# Designing a minibinder against a Paenibacillus S24 family peptidase

The target, an S24 family peptidase from an unclassified Paenibacillus (possibly one domain of it): MPCNSPFLKILYQIISSWRRNMGKFSYRATDNSMSGDRIYIGDVLIIEETQSYLPNEICAIANQSDISMLEFRRVEETETGHRLKASNIEIKEEIREHVIIVGRVVMAYRTP

The starting design, a 68-residue minibinder with three helices: DEAIEELLKVAKEEKDELRPVFSVLDYLMNNGMSDEEFRKYLSKMKRNVSNEVAKEFIELLEEVLDEQ

## The site

One part of the site is helical, offering the target's hydrophobic Phe7, Leu11, Ile14, Ile15 and Trp18. The other consists of strands and loops, including target Phe25, Glu49, Asp66 to Leu70, Ile100 and Val102. Helix 1 of the starting design reaches both parts, with further contacts from its other helices and loops.

All structures and outcomes here are computed rather than measured, with binding changes reflecting how a structure prediction model rates each interface. Each variant is made from and compared with the current lead, initially the starting design.

## A11G/V24I

What happens when helix 1 loses a methyl group at position 11 and gains one at position 24?

Prediction: A11G/V24I ranks far worse. In the current lead, Ala11 rests against target Ile14, and Val24 against target Ile67 and Ile100. The variant cannot be placed reliably on the target. Glycine may loosen the helix, or isoleucine may crowd its neighbours.

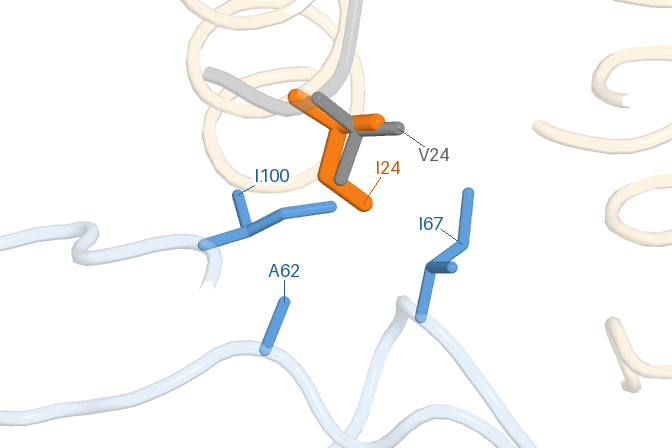
V24I beside target Ala62, Ile67 and Ile100, with the old side chain gray, the new one orange and target residues blue. Only one of the repeated predictions is pictured each time, with dashes for its possible hydrogen bonds; the description keeps to bonds found in a majority of the models.

## L25Y/D35E

How does an aromatic ring in helix 1 fare alongside a longer acid in helix 2?

Prediction: Computed binding goes down sharply with L25Y/D35E. Binder Leu25 only grazes target Leu11 and Ile15, while binder Asp35 hydrogen-bonds to target Ser5. No dependable complex emerges after the change. Tyrosine could be too bulky, or glutamate too long for that hydrogen bond.

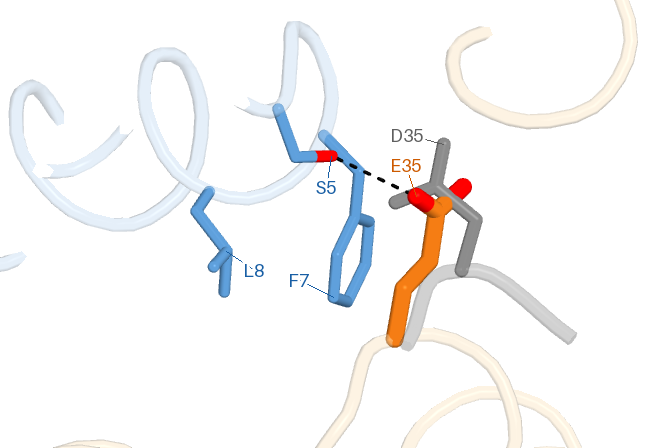
D35E with target Ser5, Phe7 and Leu8.

## P20A/I58L

What follows from replacing the proline in helix 1 and shifting a side-chain branch in helix 3?

Prediction: P20A/I58L is expected to be a much weaker binder. Binder Pro20 lies against target Leu70, and binder Ile58 brushes target Ile67. The variant's placement is uncertain. Proline may shape helix 1 to suit the site, although its role cannot be separated from that of position 58.

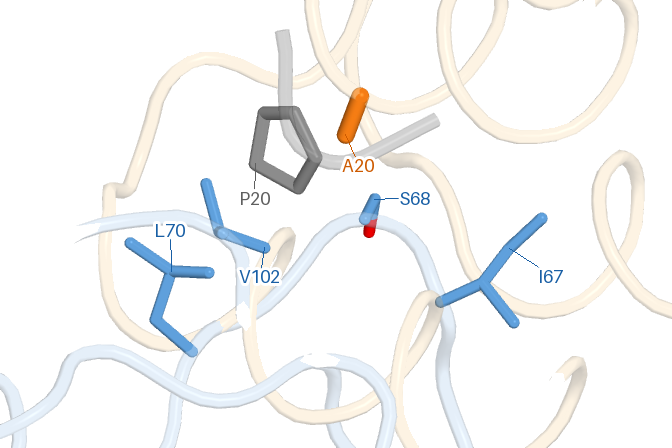
P20A overlaid on the current lead's pose, near target Ile67, Ser68, Leu70 and Val102.

## E36D/V49A

Does shortening side chains in helix 2 and the following loop matter?

Prediction: E36D/V49A is predicted to bind worse. Neither acid at binder position 36 has a steady target contact. Binder Val49 lightly touches target Asp66, Ile67 and Ser68, and alanine no longer reaches Ile67. That loss may contribute, as may aspartate's lower tendency to form helices.

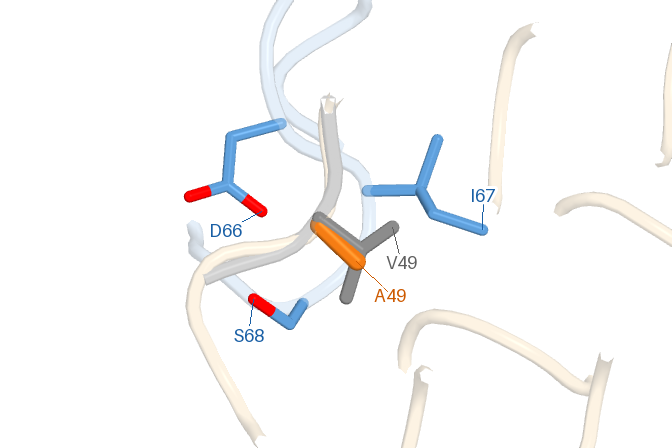
V49A beside target Asp66, Ile67 and Ser68.

## Q68K

What does a positive side chain do at the binder's C-terminus?

Prediction: Q68K is predicted to be tolerated, ranking about the same, and is not kept. Binder Gln68 contacts target Pro6 and Phe7, whereas lysine retains only Pro6. This terminal contact with Phe7 therefore seems dispensable.

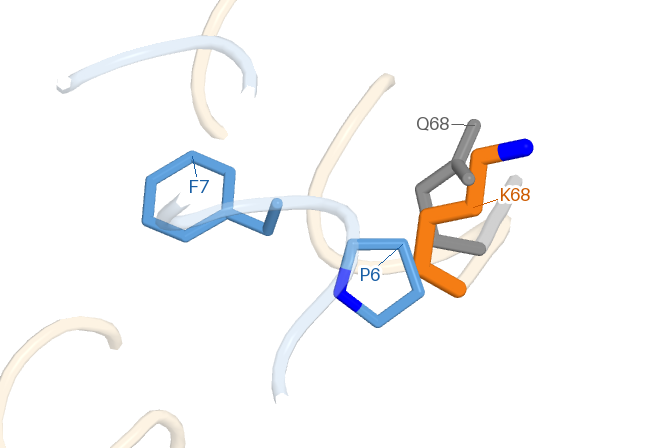
Q68K with target Pro6 and Phe7.

## D1M/Y27D

What happens with methionine at the N-terminus and an acid replacing the tyrosine in helix 1?

Prediction: D1M/Y27D is expected to be a much stronger binder and becomes the current lead. Binder Tyr27 lies against target Ile100; aspartate keeps that contact and adds a hydrogen bond to target His98. Target Ser68 also gains packing from binder Val21 while losing it from binder Asn51.

A short carboxylate is a good hydrogen-bond acceptor for histidine, and binder position 1 has no steady target contact before or after. Y27D is thus the likelier cause, but no variant isolates it. Both substitutions carry forward.

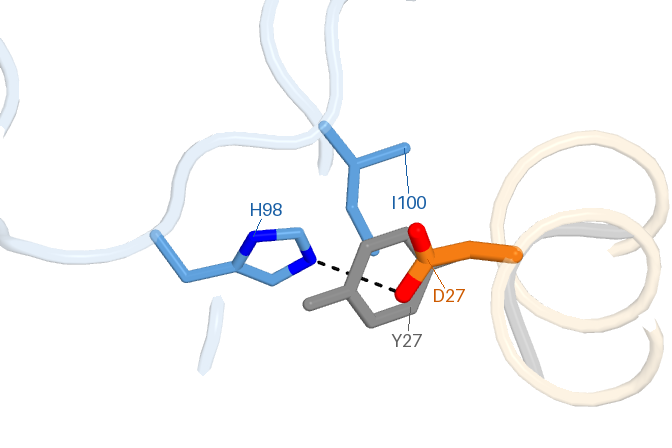
Y27D beside target His98 and Ile100.

## S23V

How does a branched hydrophobic residue compare with serine in helix 1?

Prediction: S23V ranks worse. Binder Ser23 only skims target Trp18, Ile100 and Val102. Valine presses against all of them, but the backbone hydrogen bond from binder Asn51 to target Ser68 disappears. The added bulk may shift the binder at the expense of contacts elsewhere.

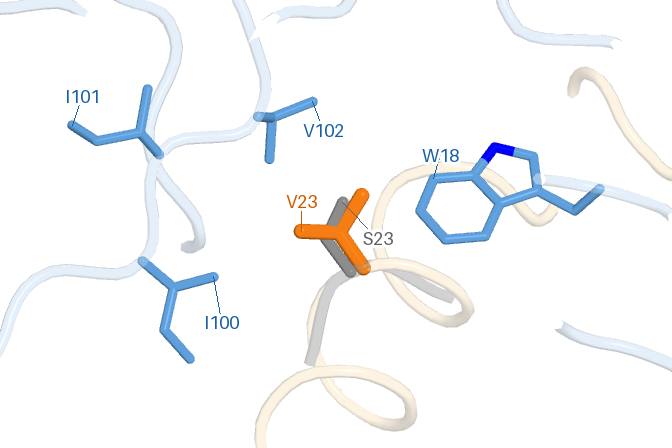
S23V among target Trp18, Ile100, Ile101 and Val102.

## L42R

What is the effect of exchanging a leucine in helix 2 for arginine?

Prediction: L42R is predicted to be highly damaging. Binder Leu42 makes no consistent target contact, and the variant has no trustworthy bound arrangement, so contacts do not explain the result. A charge here might disturb packing between the binder's own helices.

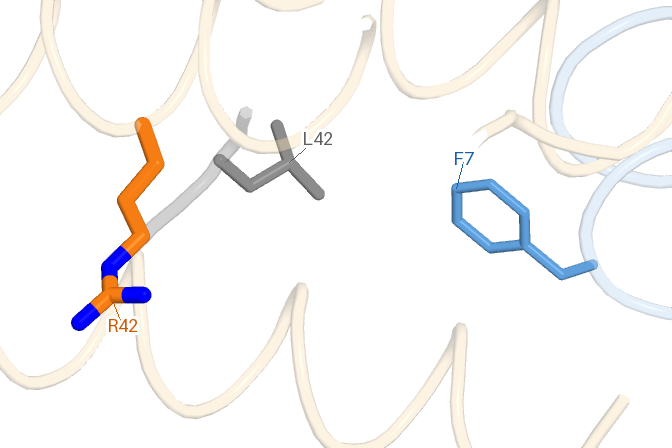
L42R overlaid on the current lead's pose, with target Phe7.

## K15S/F38Q

How do neutral polar residues fare at position 15 in helix 1 and position 38 in helix 2?

Prediction: K15S/F38Q sends computed binding far down. Binder Lys15 scarcely meets target Asn21, but binder Phe38 nestles against target Phe7, Leu8 and Leu11. The variant cannot be positioned with confidence. Losing an aromatic ring from this hydrophobic patch is the more plausible cause, though K15S may contribute.

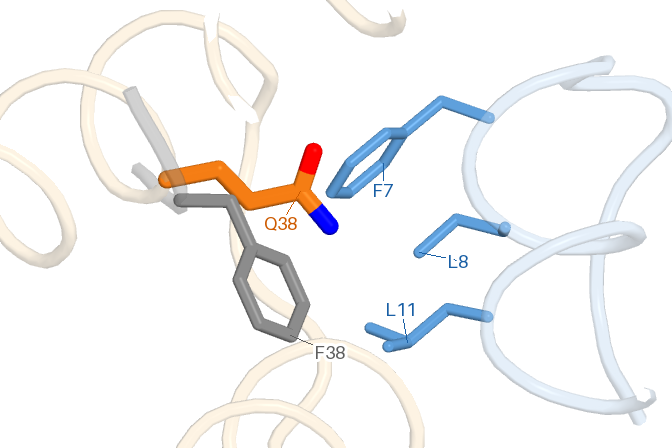
F38Q overlaid on the current lead's pose, beside target Phe7, Leu8 and Leu11.

## R19K

What happens when one positive residue replaces another in helix 1?

Prediction: R19K is predicted to bind far worse. Binder Arg19 lies against target Phe25 and forms a salt bridge with target Glu49. Lysine preserves the charge but yields no reliable complex. This suggests that arginine's reach or its flat guanidinium group, suited to both carboxylates and aromatic rings, matters as well.

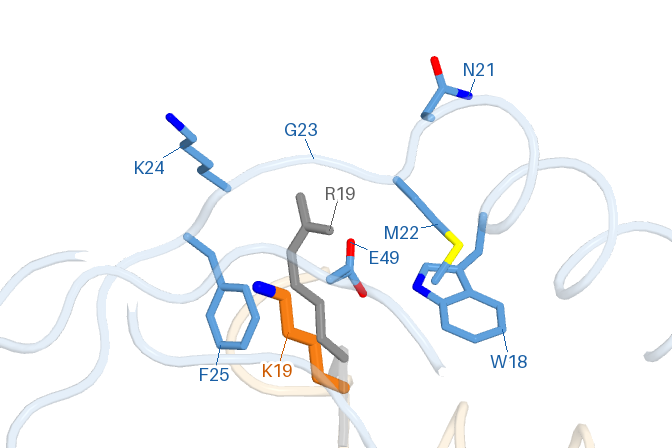
R19K overlaid on the current lead's pose, with target residues including Trp18, Phe25 and Glu49.

## R19Y/D35E

What comes of tyrosine at that position, paired with a longer acid in helix 2?

Prediction: R19Y/D35E ranks far worse. In the current lead, Arg19 engages target Phe25 and Glu49, while Asp35 hydrogen-bonds to target Ser5 and touches target Phe7. The new contacts are too uncertain to describe. Tyrosine cannot form the salt bridge, which may explain the drop, but D35E could share responsibility.

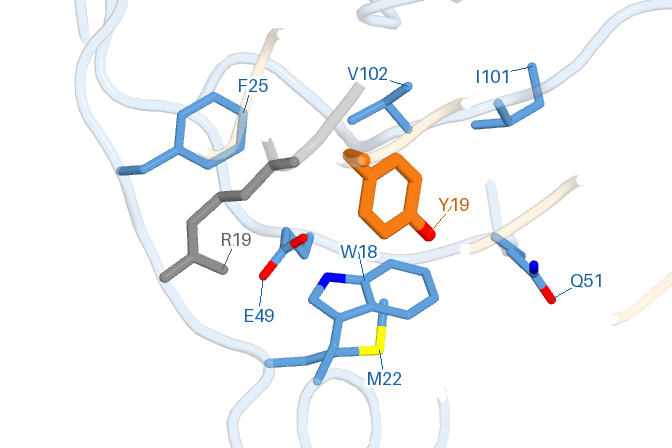
R19Y overlaid on the current lead's pose, with target residues including Trp18, Phe25, Glu49 and Val102.

## R19F/V49A

How does phenylalanine at position 19 perform with alanine at loop position 49?

Prediction: R19F/V49A is expected to be a much weaker binder. Binder Phe19 keeps contact with target Phe25 and Glu49 and adds target Trp18 and Val102, but the salt bridge is gone. Binder Ala49 loses the light touch on target Ile67. Elsewhere, binder Val21 gains a backbone hydrogen bond with that isoleucine, and binder Val24 leaves target Ile100. Extra packing apparently cannot replace the salt bridge, although V49A clouds the comparison.

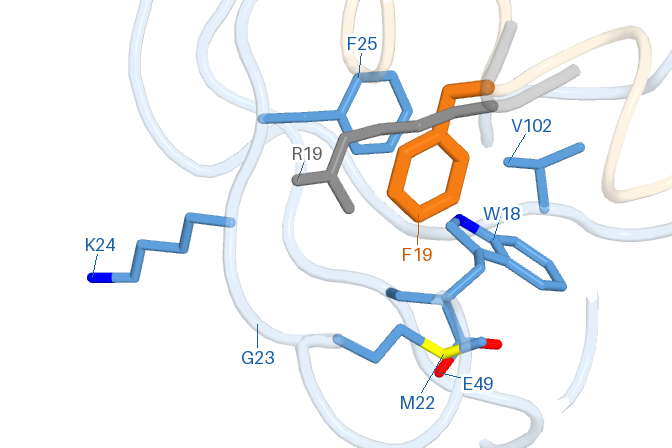
R19F with target residues including Trp18, Phe25, Glu49 and Val102.

## S50N

What does an amide in place of a hydroxyl do in the loop before helix 3?

Prediction: Computed binding goes down with S50N. Binder Ser50 hydrogen-bonds to target Asp66 through both backbone and side chain; asparagine keeps only the backbone bond. Binder Asn51 also trades its backbone hydrogen bond to target Ser68 for packing. The small hydroxyl probably suits the close spacing of these loops.

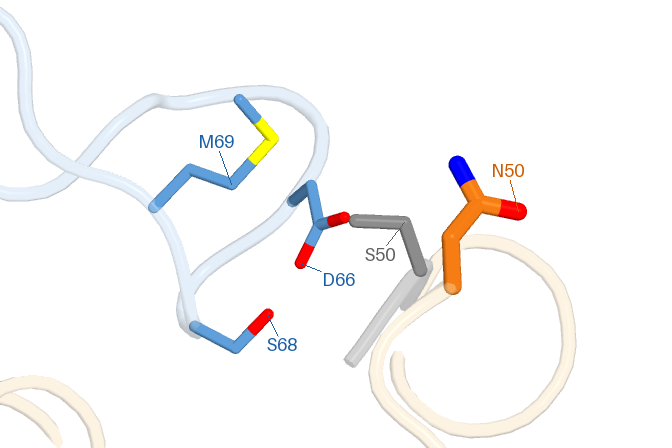
S50N beside target Asp66, Ser68 and Met69.

## S23A

What happens when position 23 in helix 1 loses its hydroxyl?

Prediction: S23A is predicted to be advantageous and joins D1M/Y27D in the current lead. Where serine only brushes target Trp18, Ile100 and Val102, binder Ala23 settles against Trp18. Binder Met29 meanwhile loses contact with target Ile15. Alanine favors helices and may offer the tryptophan a nonpolar surface without valine's bulk.

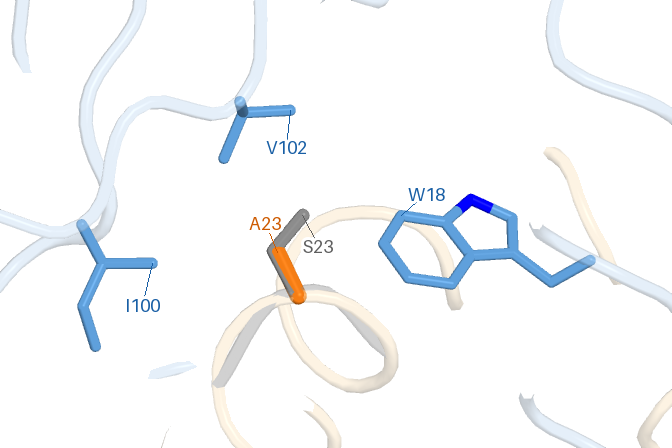
S23A with target Trp18, Ile100 and Val102.

## L61I

Does the position of a side-chain branch matter in helix 3?

Prediction: L61I is predicted to bind worse. Either residue contacts target Phe7, but with isoleucine, binder Val21, Leu25 and Val64 lose their respective contacts with target Ile67, Leu11 and Phe7. Branching nearer the backbone may alter how the binder's helices sit together.

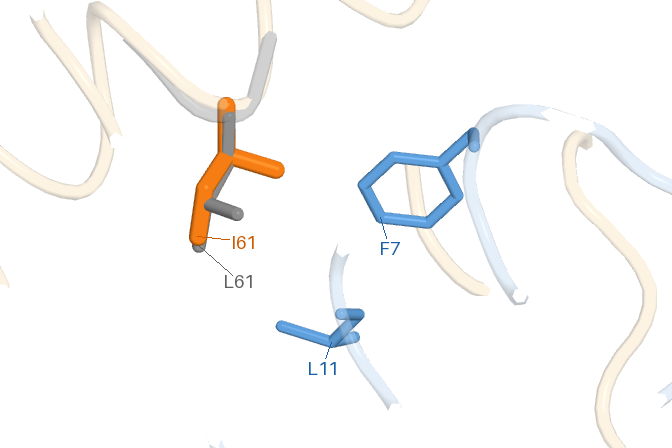
L61I near target Phe7 and Leu11.

## A23I/Q68I

What follows from placing isoleucine in helix 1 and at the C-terminus?

Prediction: A23I/Q68I ranks worse. Binder Ile23 extends beyond target Trp18 to Ile100 and Val102, while binder Ile68 keeps target Pro6 but loses Phe7. Binder Met45 and Asn51 gain packing along the target's Ser65 to Ser68 loop. However, binder Val24 leaves target Ile100, and binder Asp35 and Val64 leave target Phe7. Crowding at position 23 would agree with S23V, though Q68I may also matter.

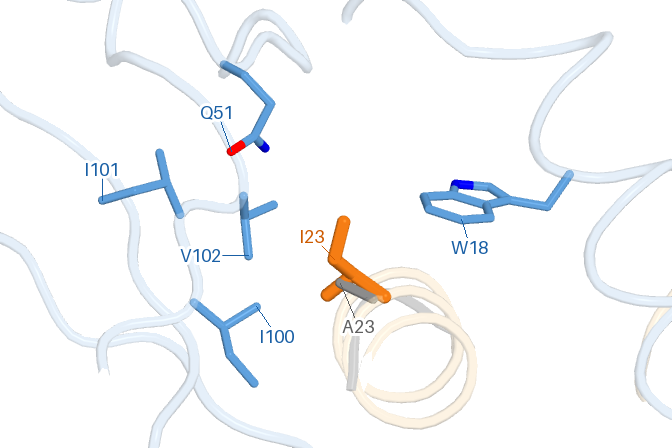
A23I among target Trp18, Gln51, Ile100, Ile101 and Val102.

## F22L/V49A

How do smaller hydrophobic residues fare in helix 1 and at loop position 49?

Prediction: F22L/V49A is expected to be a weaker binder. Binder Phe22 spans target Ile14, Ile15 and Trp18; leucine misses Ile14, and binder Ala49 again misses target Ile67. Binder Lys15 gains contacts with target Trp18 and Asn21, and binder Pro20 with target Met69, while binder Asp35 loses target Phe7. Reduced coverage of the target helix may be costly, but the effects of the two substitutions cannot be separated.

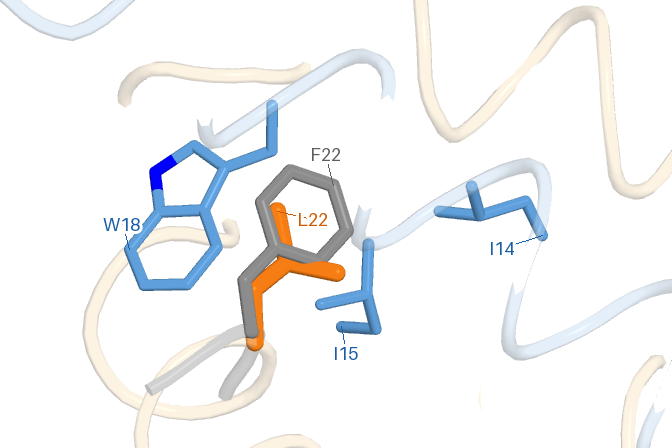
F22L beside target Ile14, Ile15 and Trp18.

## F57G

What is the effect of exchanging an aromatic residue in helix 3 for glycine?

Prediction: Computed binding goes down steeply with F57G. Binder Phe57 rests on target Ile14, whereas glycine has no lasting target contact. Binder Asp16 gains packing with target Phe25 and hydrogen bonds to target Ser26, apparently without compensating. Glycine probably leaves a hydrophobic gap and may destabilize the helix.

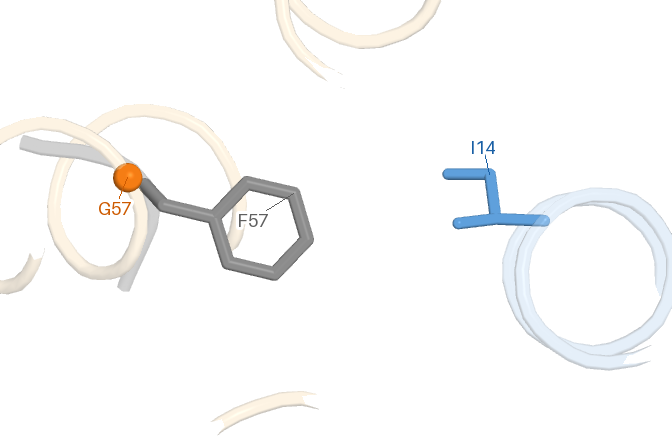
F57G with target Ile14.

## M29L

How does leucine compare with methionine near the end of helix 1?

Prediction: M29L ranks about the same and is not carried forward. Binder Met29 contacts target Leu11 and Tyr12, while leucine contacts target Leu11 and Ile15. One hydrophobic contact seems to stand in for another.

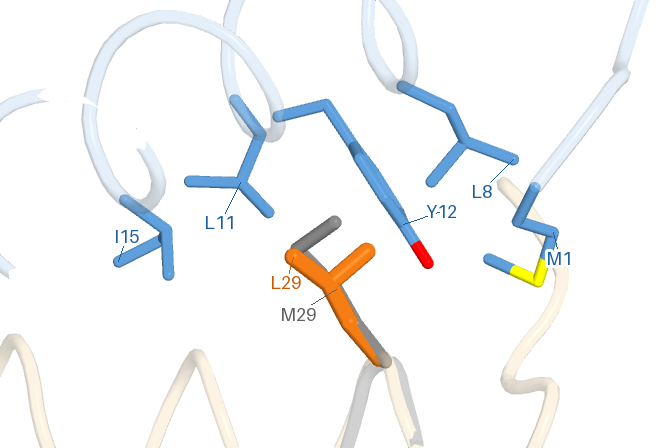
M29L with target residues including Leu11, Tyr12 and Ile15.

## The final design: D1M/S23A/Y27D

The best design overall: MEAIEELLKVAKEEKDELRPVFAVLDDLMNNGMSDEEFRKYLSKMKRNVSNEVAKEFIELLEEVLDEQ

It ranks far better than the starting design, and its interface is predicted with confidence.

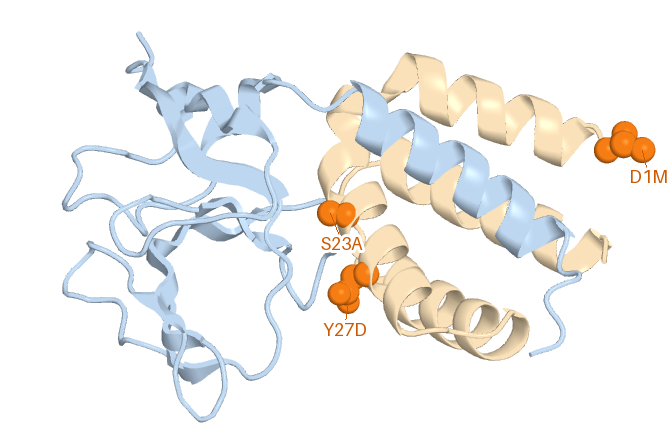
The final complex, with the target pale blue, the binder pale orange and the side chains changed by D1M/S23A/Y27D as orange spheres.

## What this target wants from a binder

The predictions favor broad hydrophobic coverage of the target's helical surface. Binder Phe22 and Phe57 cover target Ile14, while binder Phe38 and Leu61 meet target Phe7. Single substitutions support keeping Phe57 and Leu61; the evidence for Phe22 and Phe38 comes from paired changes. Binder position 29 accepts methionine or leucine, and position 68 glutamine or lysine.

Around that surface, they favor closely matched polar side chains: binder Arg19 for target Glu49 and Phe25, binder Ser50 for target Asp66, and probably binder Asp27, introduced together with Met1, for target His98. At binder position 23, facing target Trp18, small nonpolar alanine is preferred.

The predictions argue against branched bulk at binder position 23, replacing binder Arg19 even with lysine, and arginine at position 42. They also suggest caution with V49A and D35E, which appear only in pairs that rank lower. Added contacts alone do not ensure better predicted binding, so each substitution is best judged by what happens across the whole interface.